Substitutions in a nanobody against a Vescimonas glycine reductase complex protein

The surface this nanobody covers brings together a long loop, an early strand, the edge of a helix and the aromatic tail of the target chain. The target is a glycine reductase complex protein from Vescimonas, possibly a single domain of it. Every structure and binding effect described here comes from calculation, and none has been measured in a laboratory.

Target sequence: MYLIVTNNPMAAKEFAGQGEVRLYPEDTYREILVRARDLVYIGHRLCNHPLYGSLRPHETPYRTVVLSDRPQTPDEEECLIMSEAITRIDTFTPPDRAKMPQRILEDYQMIDCSLVRNTFAF

Starting nanobody sequence: QVQLAESGGGLVQAGGSLRLSCAASGRSFFIDAMGWFRQAPGKERDFVAGIERALGSTYYADSVKGRFTITRDNYKNTLYLQMDSLKPEDTAVYYCKGRIFNSDTLEEYDVWGQGTLVTVSS

Here is the predicted structure of the unmutated complex.
Amino acid sequence: MYLIVTNNPMAAKEFAGQGEVRLYPEDTYREILVRARDLVYIGHRLCNHPLYGSLRPHETPYRTVVLSDRPQTPDEEECLIMSEAITRIDTFTPPDRAKMPQRILEDYQMIDCSLVRNTFAF
Amino acid sequence: QVQLAESGGGLVQAGGSLRLSCAASGRSFFIDAMGWFRQAPGKERDFVAGIERALGSTYYADSVKGRFTITRDNYKNTLYLQMDSLKPEDTAVYYCKGRIFNSDTLEEYDVWGQGTLVTVSS
Repeated sequence: MYLIVTNNPMAAKEFAGQGEVRLYPEDTYREILVRARDLVYIGHRLCNHPLYGSLRPHETPYRTVVLSDRPQTPDEEECLIMSEAITRIDTFTPPDRAKMPQRILEDYQMIDCSLVRNTFAF
Repeated sequence: QVQLAESGGGLVQAGGSLRLSCAASGRSFFIDAMGWFRQAPGKERDFVAGIERALGSTYYADSVKGRFTITRDNYKNTLYLQMDSLKPEDTAVYYCKGRIFNSDTLEEYDVWGQGTLVTVSS
């Protein structure tokens, strides 16, 4: 089972069967990364890279981070991954959700879900 | 860069068991998916089993379903393949493959291990 931290209501609905979903619909992408970082800092394992995907981080307002459901000994490399991801995202101007049409927001929600599903391609 | 190292190959009697390991090492990397492939003499490299990191979905070639079990220790960046009820047809060089996300470049690429020989005698 997983702990899923997201600002994407579509992901919260789709992945409810995978574990505990913590939905923060008013959070920015960055705020989701900060919440996930704090969980990694106390020992939750990072299951997907916070910047993973075919889209540049600055194009989407949505992100879903998948973590282990229980904390263990904190992993120094995963802590660094989270801190560096936040530093990277801070180099971009975030998208303004208030200026985006609802259809475009829903498209980004669908893309975020597809990145979590991770198609196995060997 | 990232390196994958297989171990655990050897000679085993038909009906026996073997456990392969694949350890990942390197800097600034995240493993999105890992898998096992095999190449018998005179044949192409064939998929055996795979596991995704985010939701841990597993996939098996039909020829190994119910006999082989893939597992992953994300904490140690180690992939395992438990091979039970081995048959002479399982004789091959077994390769570990990883799909890597580089945290520094945000690029994805595939990495192969050197291979480990499994011989199943009748």

Residues are numbered sequentially along each chain, without an antibody numbering scheme. In the starting model, the binder's CDR1 lies along target residues L46 to Y52, CDR2 reaches Y2 and C47, and CDR3 runs from H49 to R88. The binder's framework residues F37 and F47 meet the target's last residue, F122. Each design is made from the template, meaning the best design so far, and compared with it.

1. What happens when the binder takes F30Y/L55W? Result: The predicted effect is negative, and the starting sequence remains the template. F30, in CDR1, lies against the target's L46, C47, N48 and H49. L55, in CDR2, rests on the target's Y2, F15 and V116, and its backbone hydrogen-bonds to Y2. The variant cannot be placed reliably on the target, so its contacts are unknown. An added hydroxyl or a bulky indole could disturb a close fit, but the two effects cannot be separated.

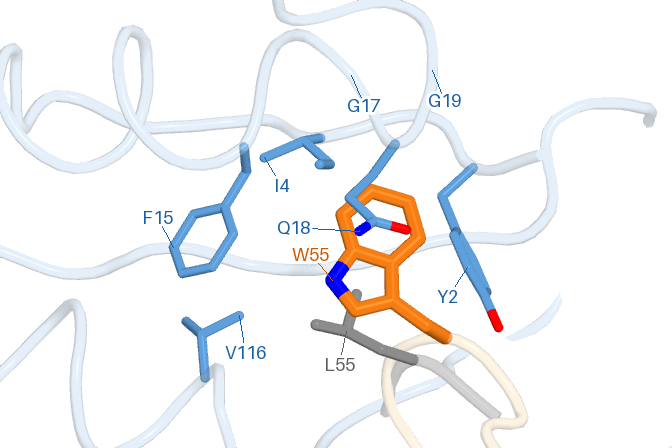
L55W near target Y2, F15 and V116, with the variant laid onto the earlier pose and, as in all close-ups, the old side chain gray, the new one orange and target residues blue. In every panel, a dashed line is a polar contact in that particular model; some don't hold up in repeat predictions, and the text doesn't count them.

2. How does S103L in CDR3 fare? Result: This design is a poorer predicted binder and is set aside. The binder's S103 hydrogen-bonds to the target's H49, which a leucine side chain cannot do. Losing that bond is a plausible cause, although the modelled complex is too uncertain to show where the leucine goes.

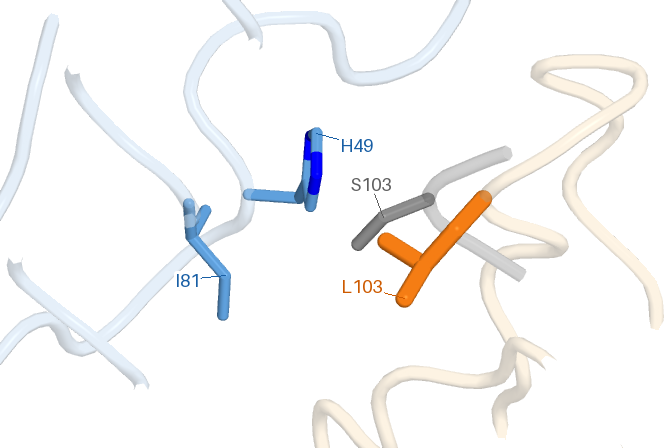
S103L with target H49 and I81.

3. What does E108G do, further along CDR3? Result: It is predicted to impair binding, so the template keeps E108. The glutamate both leans on the target's Y52 and hydrogen-bonds to it. Glycine removes that side chain and may also loosen the loop. With no dependable pose for the variant, both explanations remain inferences.

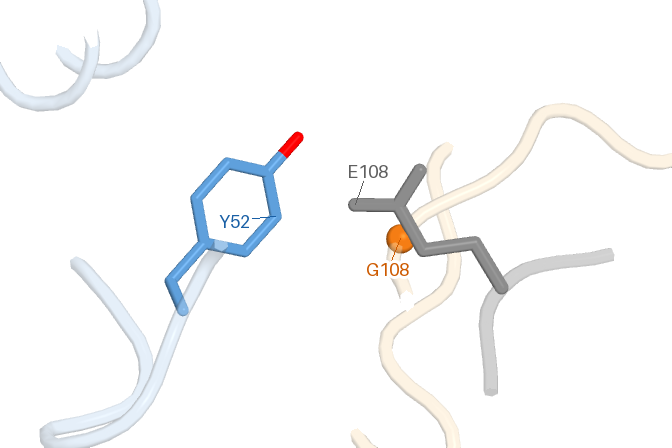
E108G with target Y52.

4. What follows from F101H in CDR3? Result: Predicted binding is about the same, and the template is unchanged. The binder's F101 sits against the target's H49 and Y52, and histidine keeps both contacts, suggesting that a smaller, more polar ring can do similar work. Elsewhere, the binder's D32 and E108 lose their hold on Y52, while L55 picks up the target's Q18.

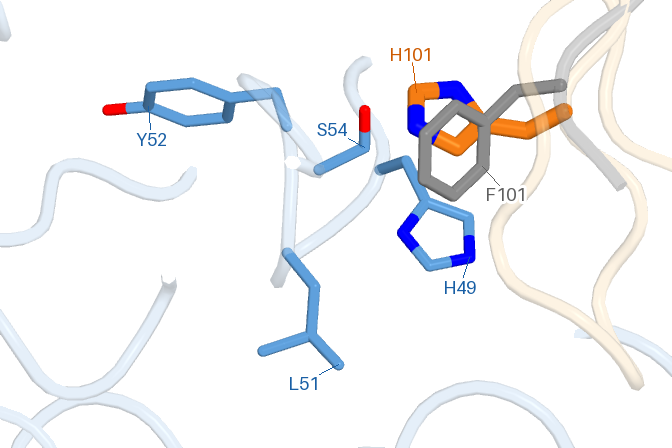
F101H with target H49, L51 and Y52.

5. How does the calculation treat R53M in CDR2? Result: It strongly favors the substitution, and this design becomes the template. The binder's R53 has a salt bridge to the target's E78, a hydrogen bond to the L46 backbone and contact with C47, but it also lies near the positively charged R45. Methionine gives up those bonds and only grazes C47. Meanwhile, the binder's L55 reaches the target's Q18, and framework Y75 hydrogen-bonds to the target's Q72. Holding a bulky guanidinium group beside R45 may cost more than its bonds repay.

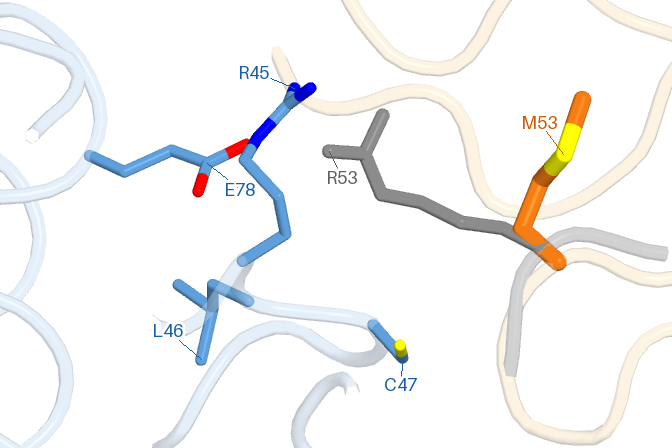
R53M with target R45, L46, C47 and E78.

6. What comes of D32N/A33R, at neighboring positions in CDR1? Result: The pair is predicted to improve binding, and both substitutions are carried forward. The binder's D32 touches the target's Y52, whereas N32 hydrogen-bonds to the backbone of C47 and T119. A33 offers only a methyl group to the target's F120, but R33 stretches along T119 to F122 and hydrogen-bonds to Y2 and the T119 backbone. The pose shifts as well. The binder's K97 gains a hydrogen bond to the F122 backbone, A54 and L55 lose their backbone bonds to the target, and L55 leaves F15 and meets S68. Amide and guanidinium donors plausibly suit the target's exposed backbone, though neither substitution can be credited alone.

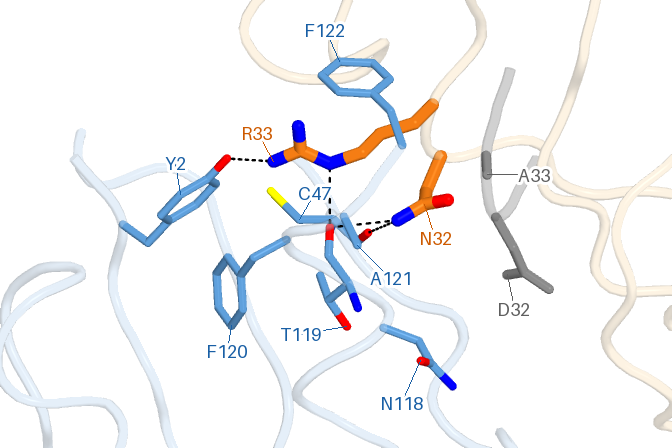
D32N/A33R with target Y2, C47 and T119 to F122.

7. What is the effect of I51V/E108W, in CDR2 and CDR3? Result: This is a much poorer predicted binder, and neither substitution is kept. The binder's position 51 only brushes the target's F122, whether it is isoleucine or valine. E108, now at the fringe of the target's Y52, becomes a tryptophan that lies against N48, and the binder's R99 loses contact with the target's N118. The indole may displace CDR3, or valine may weaken the nanobody's own core, but the contacts do not settle it.

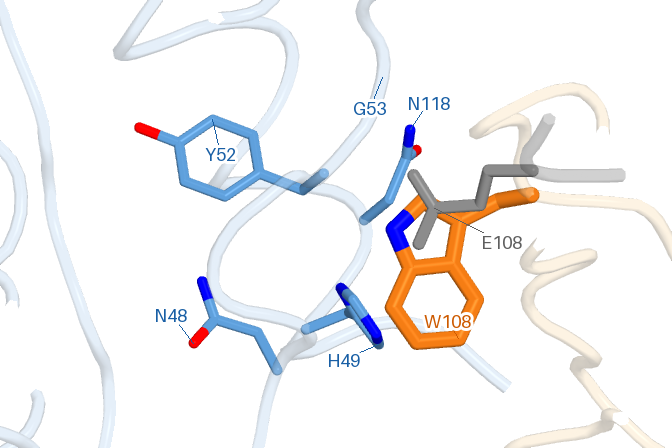
E108W with target N48, H49, Y52 and N118.

8. How do the CDR3 substitutions K97N/F101W perform? Result: The predicted effect is strongly negative, and the template stands. The binder's K97 hydrogen-bonds to the backbone of the target's F122, while the shorter asparagine makes no lasting contact. F101 now touches the target's H49, L51 and Y52, and tryptophan retains H49 and L51 but not Y52. The binder also loses the bonds from N32 to T119 and from R33 to Y2, along with the contact between L106 and L51. Both the tail and the loop seem less well held, and either substitution could be responsible.

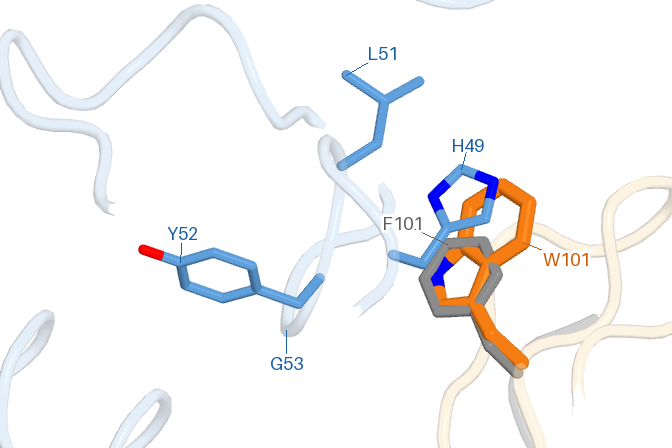
F101W with target H49, L51 and Y52.

9. What about F30Y/F101N? Result: The calculation strongly disfavors this pair, which is dropped. The binder's F30 covers the target's L46 to H49 and I81, and tyrosine exchanges that packing for a hydrogen bond to the L46 backbone. N101 keeps the target's H49 but lets go of L51 and Y52. The binder's N32, S103 and L106 also lose contacts, with T119, R88 and P57 respectively. Polar groups probably cannot replace the broad nonpolar contact of these rings, although the loss cannot be assigned to one of them.

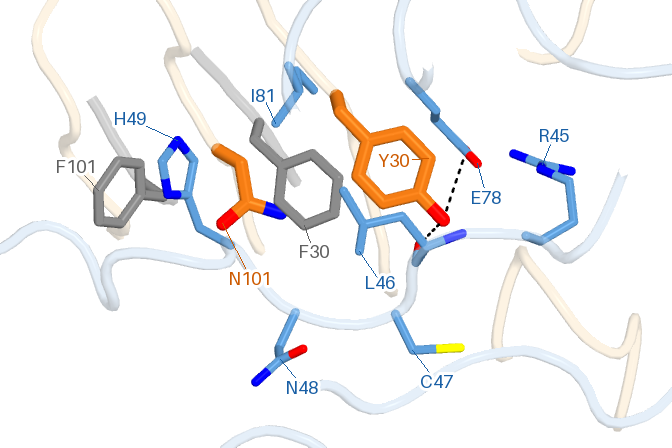
F30Y/F101N with target L46 to H49 and I81.

10. What does F101Y do alone? Result: It is predicted to impair binding, so F101 stays. Tyrosine still meets the target's H49 and Y52 but no longer L51. The binder's S103 gains a hydrogen bond to H49 and the D104 backbone gains one to R88, while K97 loses its bond to F122. Since histidine is tolerated on the earlier template, polarity alone is an unlikely cause. The longer side chain may instead nudge CDR3 out of place.

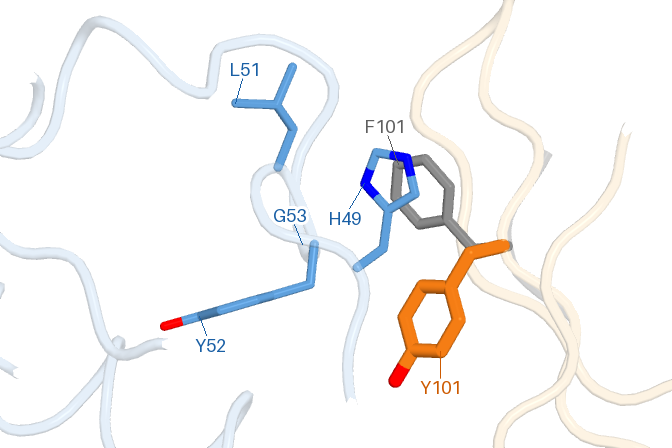
F101Y with target H49, L51 and Y52.

11. Where does I51F/E52Q in CDR2 lead? Result: The design is a poorer predicted binder and is not adopted. Phenylalanine at binder position 51 is as peripheral to the target's F122 as isoleucine. E52 makes only glancing contact with the target's Y2, C47 and F122, whereas Q52 settles against Y2, and the binder's R33 gains a hydrogen bond to the A121 backbone. These added contacts do not explain the decline.

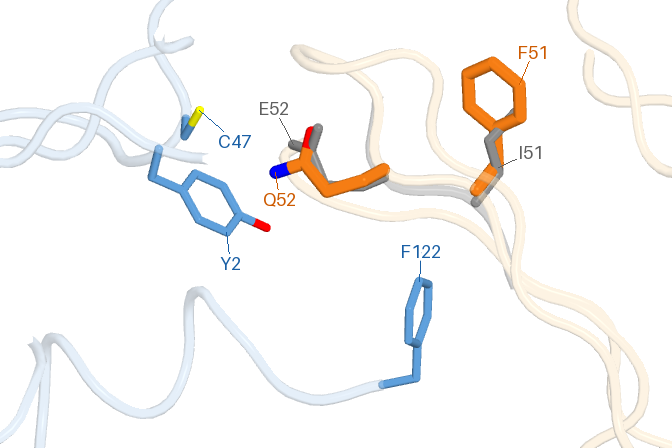
I51F/E52Q with target Y2, C47 and F122.

12. What happens at CDR2 position 53 with M53K? Result: The predicted effect is positive, and K53 joins the template. Methionine just skims the target's R45, and lysine just skims D75. The clearer changes are elsewhere: the binder's E52 hydrogen-bonds to Y2, R33 adds a bond to the F120 backbone, and N32 rests against C47 while losing its bond to T119. Lysine may benefit from pointing toward an acidic residue, though no salt bridge appears. Positive charge is evidently acceptable here, so the earlier arginine's drawback may lie in its shape or its placement beside R45 in the starting pose.

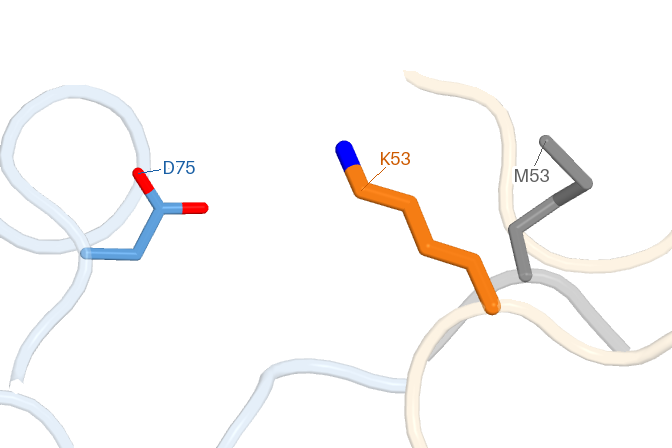
M53K with target D75.

13. How does F30L in CDR1 compare with the new template? Result: It is predicted to impair binding greatly, and F30 is retained. The phenyl ring spans the target's L46 to H49, but leucine makes no persistent contact with the target. The binder's A54 also loses R45, and new contacts from F29 to I81 and from E108 to Y52 do not compensate. This single substitution suggests that the site needs the reach and flat face of a ring as well as hydrophobicity.

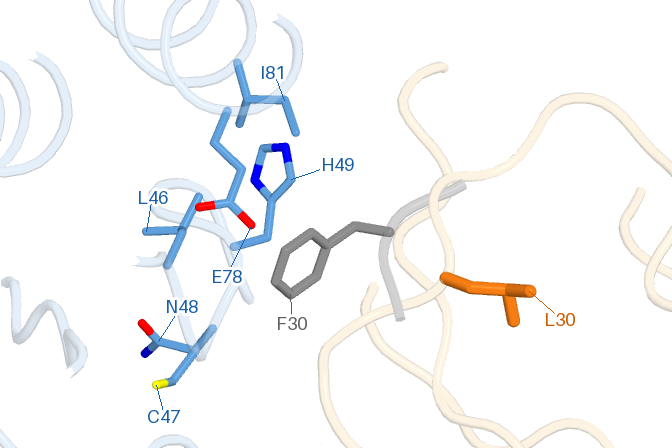
F30L with target L46 to H49.

14. What changes with I51L/K97R, in CDR2 and CDR3? Result: The predicted effect is essentially neutral, and the template remains as it is. Leucine at binder position 51 stays on the margin of the target's F122. R97, like lysine, lies against F122 and hydrogen-bonds to its backbone. Either long, basic side chain appears able to serve this end of the target.

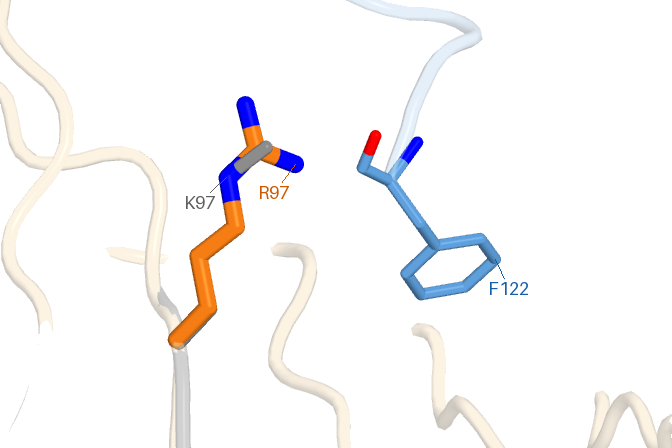
K97R with target F122.

15. What does the CDR3 substitution N102D do? Result: Predicted binding hardly changes, and N102 is kept. Neither asparagine nor aspartate at this binder position stays in contact with the target, which probably leaves the added charge with little to act on.

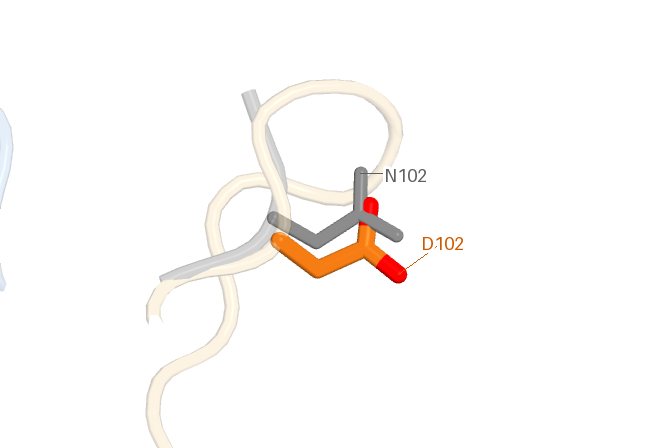
N102D, with no target residue close enough to be drawn.

The best design overall is design 12, which differs from the start by D32N/A33R/R53K. It is a far better predicted binder than the starting nanobody, and its interface is modelled with confidence.

Final nanobody sequence: QVQLAESGGGLVQAGGSLRLSCAASGRSFFINRMGWFRQAPGKERDFVAGIEKALGSTYYADSVKGRFTITRDNYKNTLYLQMDSLKPEDTAVYYCKGRIFNSDTLEEYDVWGQGTLVTVSS

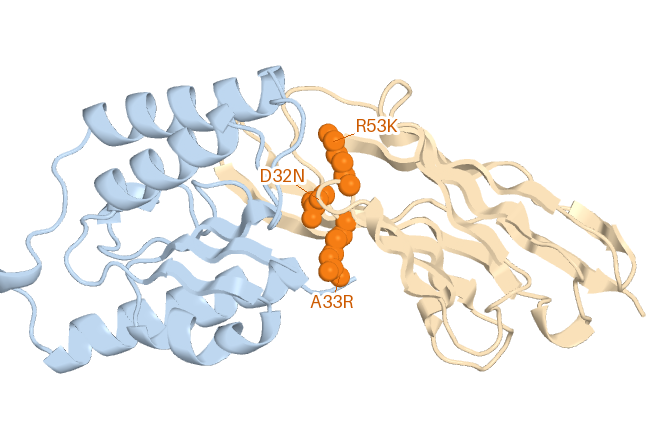
The whole final complex, with the target pale blue, the binder pale orange and the side chains that differ from the start shown as orange spheres.

On the target's long loop, the predictions favor phenylalanine at binder position 30, covering L46 to H49, and a compact ring at 101, against H49, L51 and Y52. The binder's L106 extends this contact to P57 and R88. At the target's tail, they favor long, basic side chains at 33 and 97 that can lie along the aromatic residues and donate hydrogen bonds to the backbone. R33 is favored together with N32, which rests on C47, and the binder's F37, F47 and Y59 surround F122. The target's Y2 is held by R33, E52 and L55. At position 53, lysine is preferred to methionine, and methionine to arginine in the starting pose.

The calculations argue against leucine at 30, tyrosine at 101, and, on the starting template, leucine at 103 or glycine at 108. Tryptophan at 55, 101 or 108, tyrosine at 30, asparagine at 97 or 101, valine or phenylalanine at 51 and glutamine at 52 appear only in disfavored pairs, so the case against each is weaker. Overall, the predictions favor well-fitted rings on the loop and hydrogen-bond donors at the tail, and extra contacts alone do not guarantee a gain.